# Side-chain replacements in a minibinder against SmrA

The target was SmrA, a putative DNA endonuclease from Alteromonadaceae. The site in question consisted mostly of two loop stretches, one rich in acidic residues, with neighboring helices supplying a few more side chains.

Target sequence: MKSHDQSNAFSEAMSDVTPLKQDDKVWPSSGDKDSLAKRLKREALERQQQEDANYLRVEAVDPIDPYDFICFKKDGVQEGVYKNLRTGKYPIDTVINLRQQSYDKARQALFEQLRLAHERGIRTLLVHHGLGLQAKPFPGVLKSYVNQWLRQMPEVIAFHTALKAHGGQGATYVLLQKNTVQKQTNRERHAKR

Starting design, a helical minibinder of 84 residues: NEYLKKIKILQRVVPSLKKYAEEDLEPTLFFAKGQLKVMERYLREIQNSEDSEENRELIEMIKELIKDIKELIKEVEEKIKEQQ

Backbone model:
């Protein structure tokens, strides 16, 4: 797993490369190597902070049989709500496709896209992770990680393996915490909770 | 039984990891070390719970699995050193 850890750090560093602040020539300390060095160090720290922000754990995953259901409901979620989720009655507002991703890339994609969906007020989404029958190091590794990762995200209040029509054992319905800021704020995005 | 389900999955997976180790040494090592920590935790939890035939049987299964995982880790670490 040393290469897995290196891939996570590499992926997170590449995510930091996307921000608009890659222009170190904008800073006016011309001819001052100490000032440039401090600026470059600050930028590296900011990229590290983005990498540290992803709290999804990768060690000690609990293996899940590819054909087992994965499911979870937080205390306080009403049984009728959970029943509607697991029986596919809620409309699916967006899809996160993790199939054929390394678990490093899937970790980043799930973290970023699920949090973005929550910020946009999305309640129900579908995660395609696949069965992974030929996956290494073991079958169902990505499904196993998804089961663990969704439990680690506070935005997730319930999830359940999808119906066959929506991907079956290779997909998972996810219900997100209601975002009251989005209900009030089609016009005001700054009041997020 | 939650413990037994996970133990049986690892009993199937660990021999498979020896087959793949030559091509995926570092991912295998990372996974094996993580599962070793989990199995050692299970062992402590069950040893600290009530003494029953079921728990004694789980303990023996976990001890054997820990032994197999440690052997895998040693083999993979040796192969990584040979590649350096």
């Amino acid at each position: 797993m040393k290469s897995h850890d290196q891939s996570n750090a590499f992926s997170e560093a590449m995510s930091d490369v996307t921000p608009l602040k890659q222009d170190d020539k904008v800073w006016p300390s011309s001819g001052d190597k100490d000032s440039l060095a401090k600026r470059l160090k600050r930028e590296a720290l900011e990229r590290q902070q983005q990498e540290d922000a992803n709290y999804l754990r990768v060690e000690a995953v609990d293996p899940i049989d590819p054909y087992d259901f994965i499911c979870f409901k937080k205390d306080g979620v009403q049984e009728g709500v959970y029943k509607n989720l697991r029986t596919g009655k809620y409309p699916i507002d967006t899809v996160i496709n993790l199939r054929q991703q390394s678990y490093d890339k899937a970790r980043q994609a799930l973290f970023e896209q699920l949090r973005l969906a929550h910020e946009r007020g999305i309640r129900t989404l579908l995660v395609h992770h696949g069965l992974g029958l030929q996956a290494k190091p073991f079958p169902g590794v990505l499904k196993s990680y998804v089961n663990q990762w969704l439990r680690q995200m506070p935005e997730v209040i319930a999830f359940h393996t999808a119906l066959k029509a929506h991907g079956g054992q290779g997909a998972t319905y996810v219900l997100l915490q209601k975002n009251t800021v989005q209900k009030q704020t089609n016009r005001e995005r700054h009041a997020k909770r | 039984n939650e413990y037994l389900k996970k133990i049986k999955i690892l009993q199937r997976v660990v021999p498979s990891l020896k087959k793949y180790a030559e091509e995926d040494l570092e991912p295998t090592l990372f996974f094996a070390k993580g599962q070793l920590k989990v199995m050692e935790r299970y062992l402590r939890e069950i040893q600290n719970s009530e003494d029953s035939e079921e728990n004694r049987e789980l303990i023996e299964m976990i001890k054997e699995l820990i032994k197999d995982i440690k052997e895998l880790i040693k083999e993979v670490e040796e192969k990584i050193k040979e590649q350096q």

All structures and binding effects described here were computed, and none was measured. Each mutant was made from, and compared with, the best design so far, and every replacement was in the binder.

## L17R and P27E

With L17R in helix 1 and P27E in helix 2, the design ranked far better. The starting binder could not be placed reliably on the target, whereas this mutant settled with R17 against target P137 and E27 grazing target Y103. Proline lacks the backbone NH needed for helical hydrogen bonding, so removing it may have steadied helix 2, though neither replacement was tested alone. Both were carried forward.

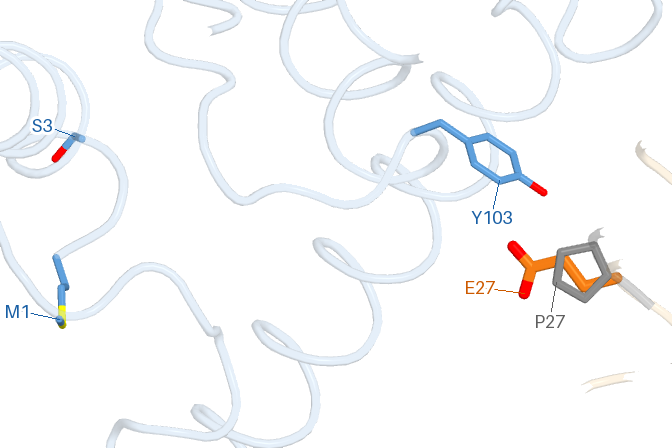
P27E near target M1, S3 and Y103, with the old side chain gray, the new one orange and target residues blue. Only one of the repeated predictions is pictured each time, with dashes for its possible hydrogen bonds; some don't hold up in repeat predictions, and the text doesn't count them.

## Y42K and Q83A

Computed binding fell sharply with Y42K and Q83A. Binder Y42, in helix 2, had leaned on target D62 and hydrogen-bonded to it, while Q83, in helix 3, had no lasting contact. Lysine might seem a natural partner for aspartate, yet the mutant had no dependable binding position. The contacts did not explain so large a drop, and the pair was discarded.

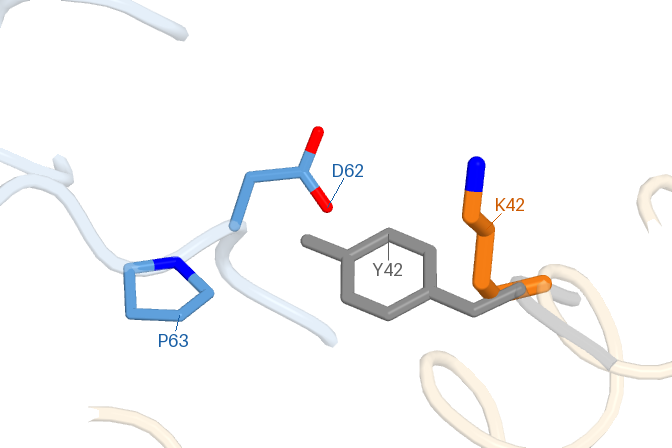
Y42K laid onto the earlier pose, beside target D62 and P63.

## G34I and V38Y

G34I and V38Y made a far poorer predicted binder and were not kept. These positions, a turn apart on helix 2, had both faced target A60, with G34 just reaching it and V38 resting against it. Afterward, no convincing complex formed. Two bulkier side chains probably left too little room for the helix to lie close to the target loop.

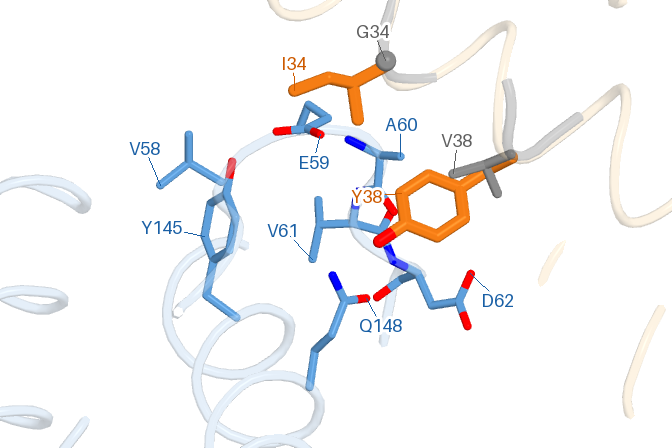
G34I and V38Y superimposed on the earlier pose, with target V58 through D62, Y145 and Q148.

## F31P and K37Q

The mutant carrying F31P and K37Q, both in helix 2, ranked far worse and was dropped. Binder F31 had nestled against target Y103, P137 and Y145, while K37 only brushed target A60. The mutant's placement was uncertain. Proline both removes the aromatic ring and tends to break a helix, a plausible cause, although K37Q may have contributed.

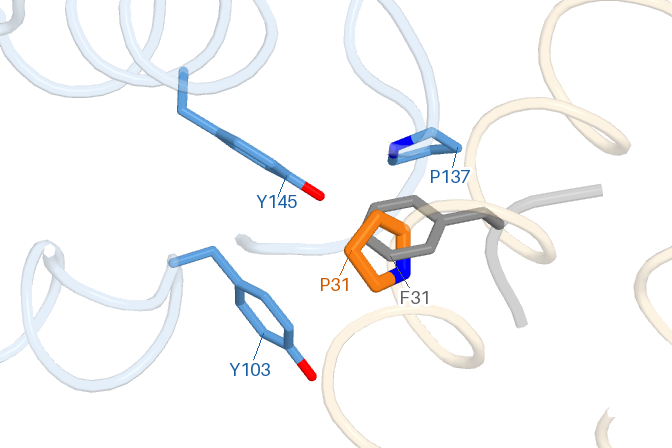
F31P with target Y103, P137 and Y145.

## E23Q and F31M

Computed binding went down with E23Q and F31M, so neither stayed. Binder E23, in helix 1, had formed a salt bridge with target K136, but neutral Q23 held no steady contact. M31 lay against target V58 instead of the rings that F31 had met, and binder K6 gained a salt bridge to target D62. Either replacement, or the two together, could have caused the decline.

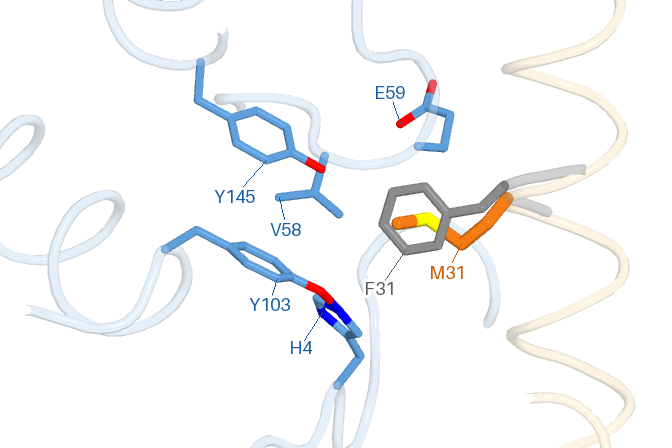
F31M, with the old binder laid onto the new pose, near target V58, E59, Y103 and Y145.

## K5E and K6Q

K5E and K6Q, early in helix 1, ranked far worse and were set aside. Binder K5 had made a salt bridge with target D68, and K6 had skimmed target D62, P63 and I64. The mutant no longer docked in a trustworthy way. Removing two positive charges and adding a negative one probably made this end of the helix a poor match for the acidic loop.

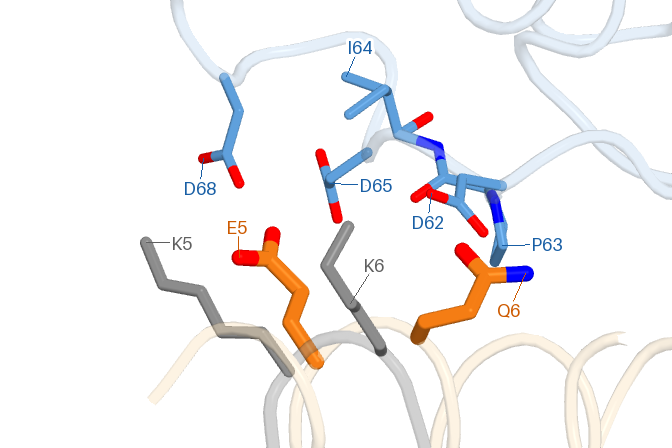
K5E and K6Q laid onto the earlier pose, alongside target D62, P63, I64, D65 and D68.

## I9V and Y20H

Two helix 1 replacements, I9V and Y20H, gave a better predicted binder. The smaller V9 kept isoleucine's contacts with target P63 and D65 but gave up I64 and F138. H20 had no consistent partner, where Y20 had lightly touched target K136.

The gains appeared elsewhere: binder R12 formed a salt bridge with target D65, binder K6 met target D62, and binder E27 met target P137. Smaller side chains may have let the binder seat itself a little differently. This mutant became the best design so far.

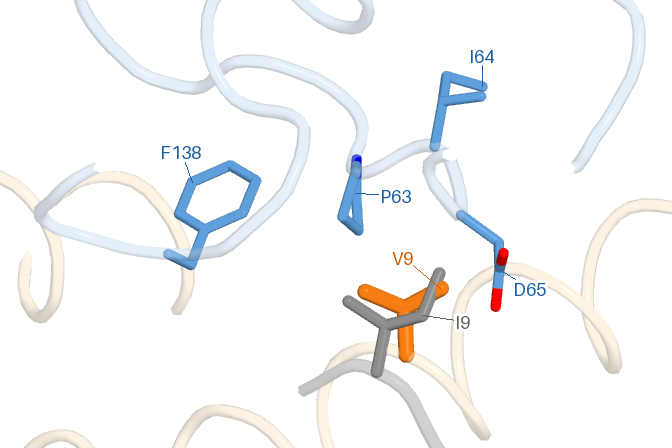
I9V among target P63, I64, D65 and F138.

## E23Q and Q35M

Pairing E23Q with Q35M lowered computed binding. The salt bridge from binder position 23 to target K136 faded to a glancing contact. In helix 2, Q35 had hydrogen-bonded to the backbone of target V61, whereas M35 found no steady partner. Methionine lacks glutamine's amide, which may account for part of the loss. Neither replacement was retained.

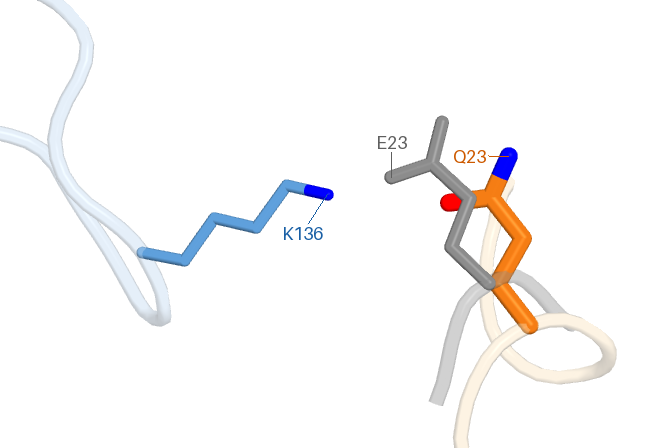
E23Q beside target K136.

## K5R and R17L

Computed binding went up greatly with K5R and R17L, the latter restoring the original leucine. Their own contacts hardly changed: position 5 still grazed target D68, and position 17 still lay on target P137. Along helix 1, however, binder V13, S16 and H20 gained packing against target P63, F138 and K136, respectively. Binder K6 lost its packing with target D62 and P63, as did binder E27 with target P137.

Leucine may suit the nonpolar proline ring better than arginine does, but its effect could not be separated from that of K5R. Evidently R17 was not required for docking in this background. Both replacements were carried forward.

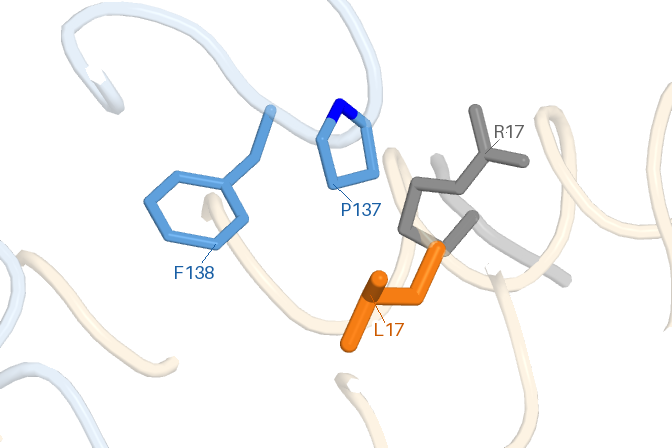
R17L next to target P137 and F138.

## R5I and Q35Y

R5I with Q35Y ranked far worse and was rejected. Like R5, I5 only just reached target D68. Y35 kept the hydrogen bond to the target V61 backbone and the contact with P63, and added target A60 and F138, while binder F31 lost target V141. Removing a positive charge near the acidic loop, or crowding F31 with a new ring, might have outweighed the added packing.

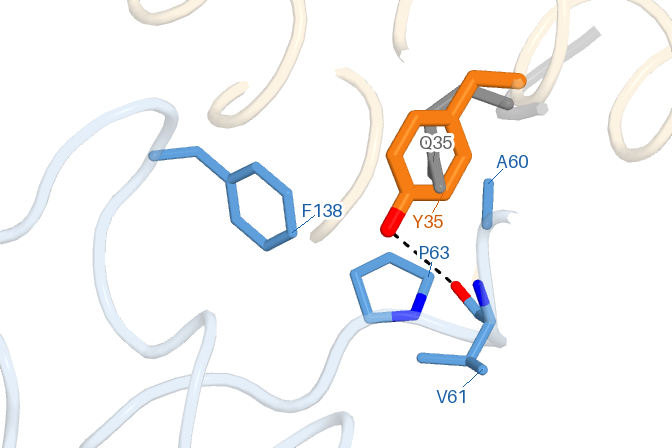
Q35Y with target A60, V61, P63 and F138.

## R12K and E23M

R12K and E23M left computed binding essentially unchanged, and the best design so far stood. K12 preserved the salt bridge to target D65, suggesting that either positive side chain could serve. M23 lost both the packing and the salt bridge with target K136. That bridge therefore looked dispensable here, which cautioned against blaming its loss for the two E23Q results.

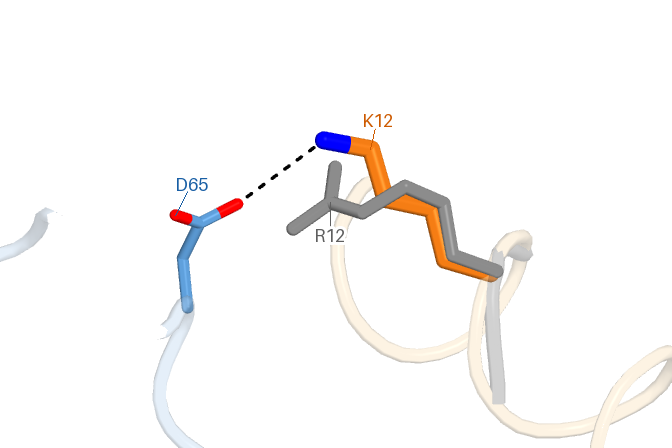
R12K beside target D65.

## F31W and K37M

The F31W and K37M mutant was a poorer predicted binder and was not adopted. Binder F31 had been touching target Y103, P137, F138, V141 and Y145, and tryptophan kept all but F138. M37 pressed against target A60, which lysine had only brushed. The larger ring may have fitted less well, or losing a positive charge near the acidic loop may have hurt.

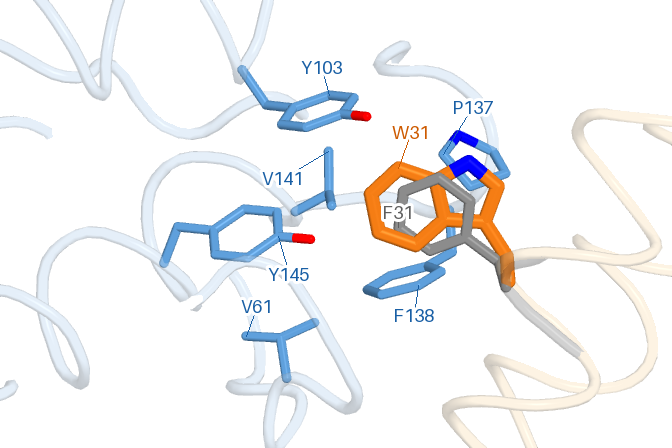
F31W, with the old binder laid onto the new pose, amid target Y103, P137, F138, V141 and Y145.

## F31M and Y42T

With F31M and Y42T, the design ranked about the same, so neither was taken up. M31 held target Y103, P137 and Y145 but not F138 or V141. T42 lost the hydrogen bond to target D62, while binder K6 gained a salbridge to that residue, perhaps compensating. Methionine was thus tolerated at 31 in this setting, and the Y42 hydrogen bond did not appear essential.

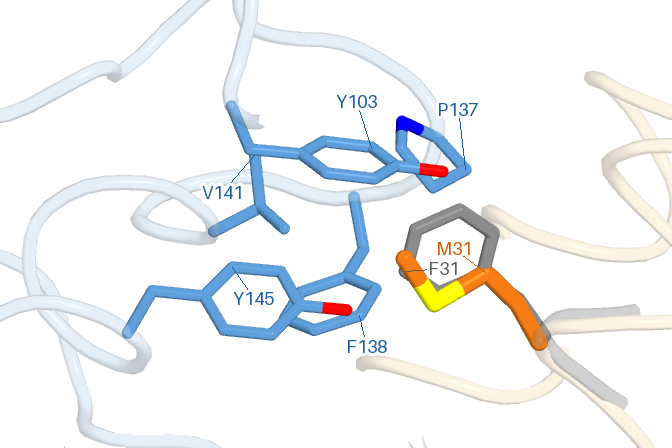
F31M with target Y103, P137, F138, V141 and Y145.

## F30M and R41Y

F30M and R41Y, both in helix 2, produced a comparable predicted binder. F30 had rested on target V58 and E59, whereas M30 reached target Y103. Y41 gave up arginine's salt bridge to target D62. Meanwhile, binder K6 paired with D62 and hydrogen-bonded to the target P63 backbone, and binder F31 gained target V61. These gains may have offset the losses, and the best design so far was unchanged.

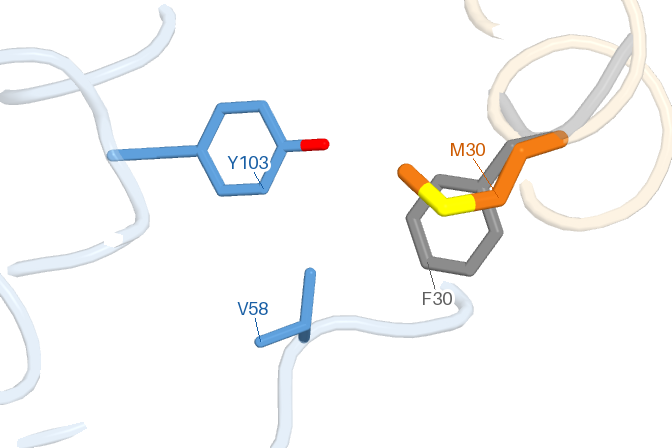
F30M near target V58 and Y103, with the old binder superimposed on the new pose.

## E27A and F31Y

Computed binding stayed roughly level with E27A and F31Y, which were not kept. A27 lost a faint contact with target Y103, and Y31 retained only P137 and Y145 of phenylalanine's target partners. The tolerance of alanine fitted the idea that position 27 needed a helix-friendly residue more than glutamate itself.

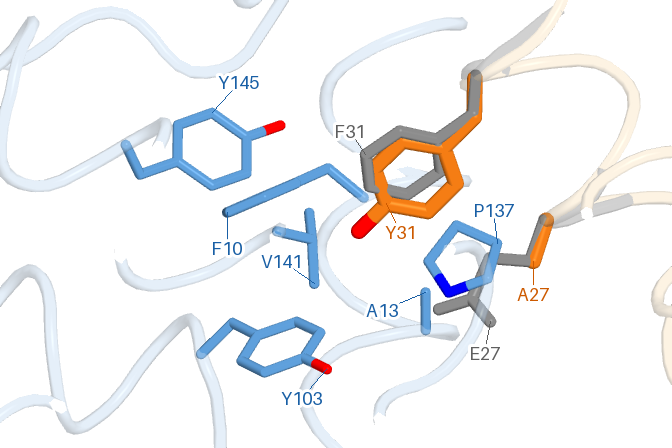
E27A and F31Y, with the old binder laid onto the new pose, near target Y103, P137, V141 and Y145.

## The final design and what SmrA wants from a binder

The best design overall came from the K5R and R17L mutant. It differed from the start by K5R, I9V, Y20H and P27E, ranked far better, and had a confidently predicted interface.

Final sequence: NEYLRKIKVLQRVVPSLKKHAEEDLEETLFFAKGQLKVMERYLREIQNSEDSEENRELIEMIKELIKDIKELIKEVEEKIKEQQ

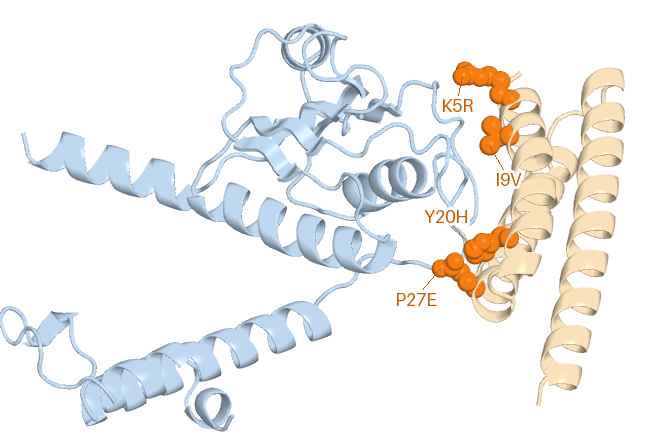
The whole final complex, with the target pale blue, the binder pale orange and side chains that differ from the start as orange spheres.

The predictions favored two helices presenting a largely nonpolar face to the target loops. On helix 1, V9, L10 and V13 gathered around target P63, while S16, L17 and H20 covered target K136 through F138. On helix 2, F30 lay on target V58 and E59, and F31 occupied the patch around target Y103, P137 and Y145. Methionine and tyrosine were tolerated at 31 in some pairings. Compact G34 and V38 suited the approach to target A60, and Q35 supplied a hydrogen bond to the target V61 backbone.

Around that face, the predictions favored positive side chains near the target's aspartates: binder position 5 near D68, 12 at D65, and 41 or 6 at D62. The polar contacts of binder E23 and Y42 appeared replaceable.

The predictions disfavored mutants with proline within helix 2, added bulk at 34 and 38, or no positive charge at 5, as well as those containing W31, K42, Q23 or a replacement of Q35. Because replacements came in pairs, each of these single-position preferences remains an inference.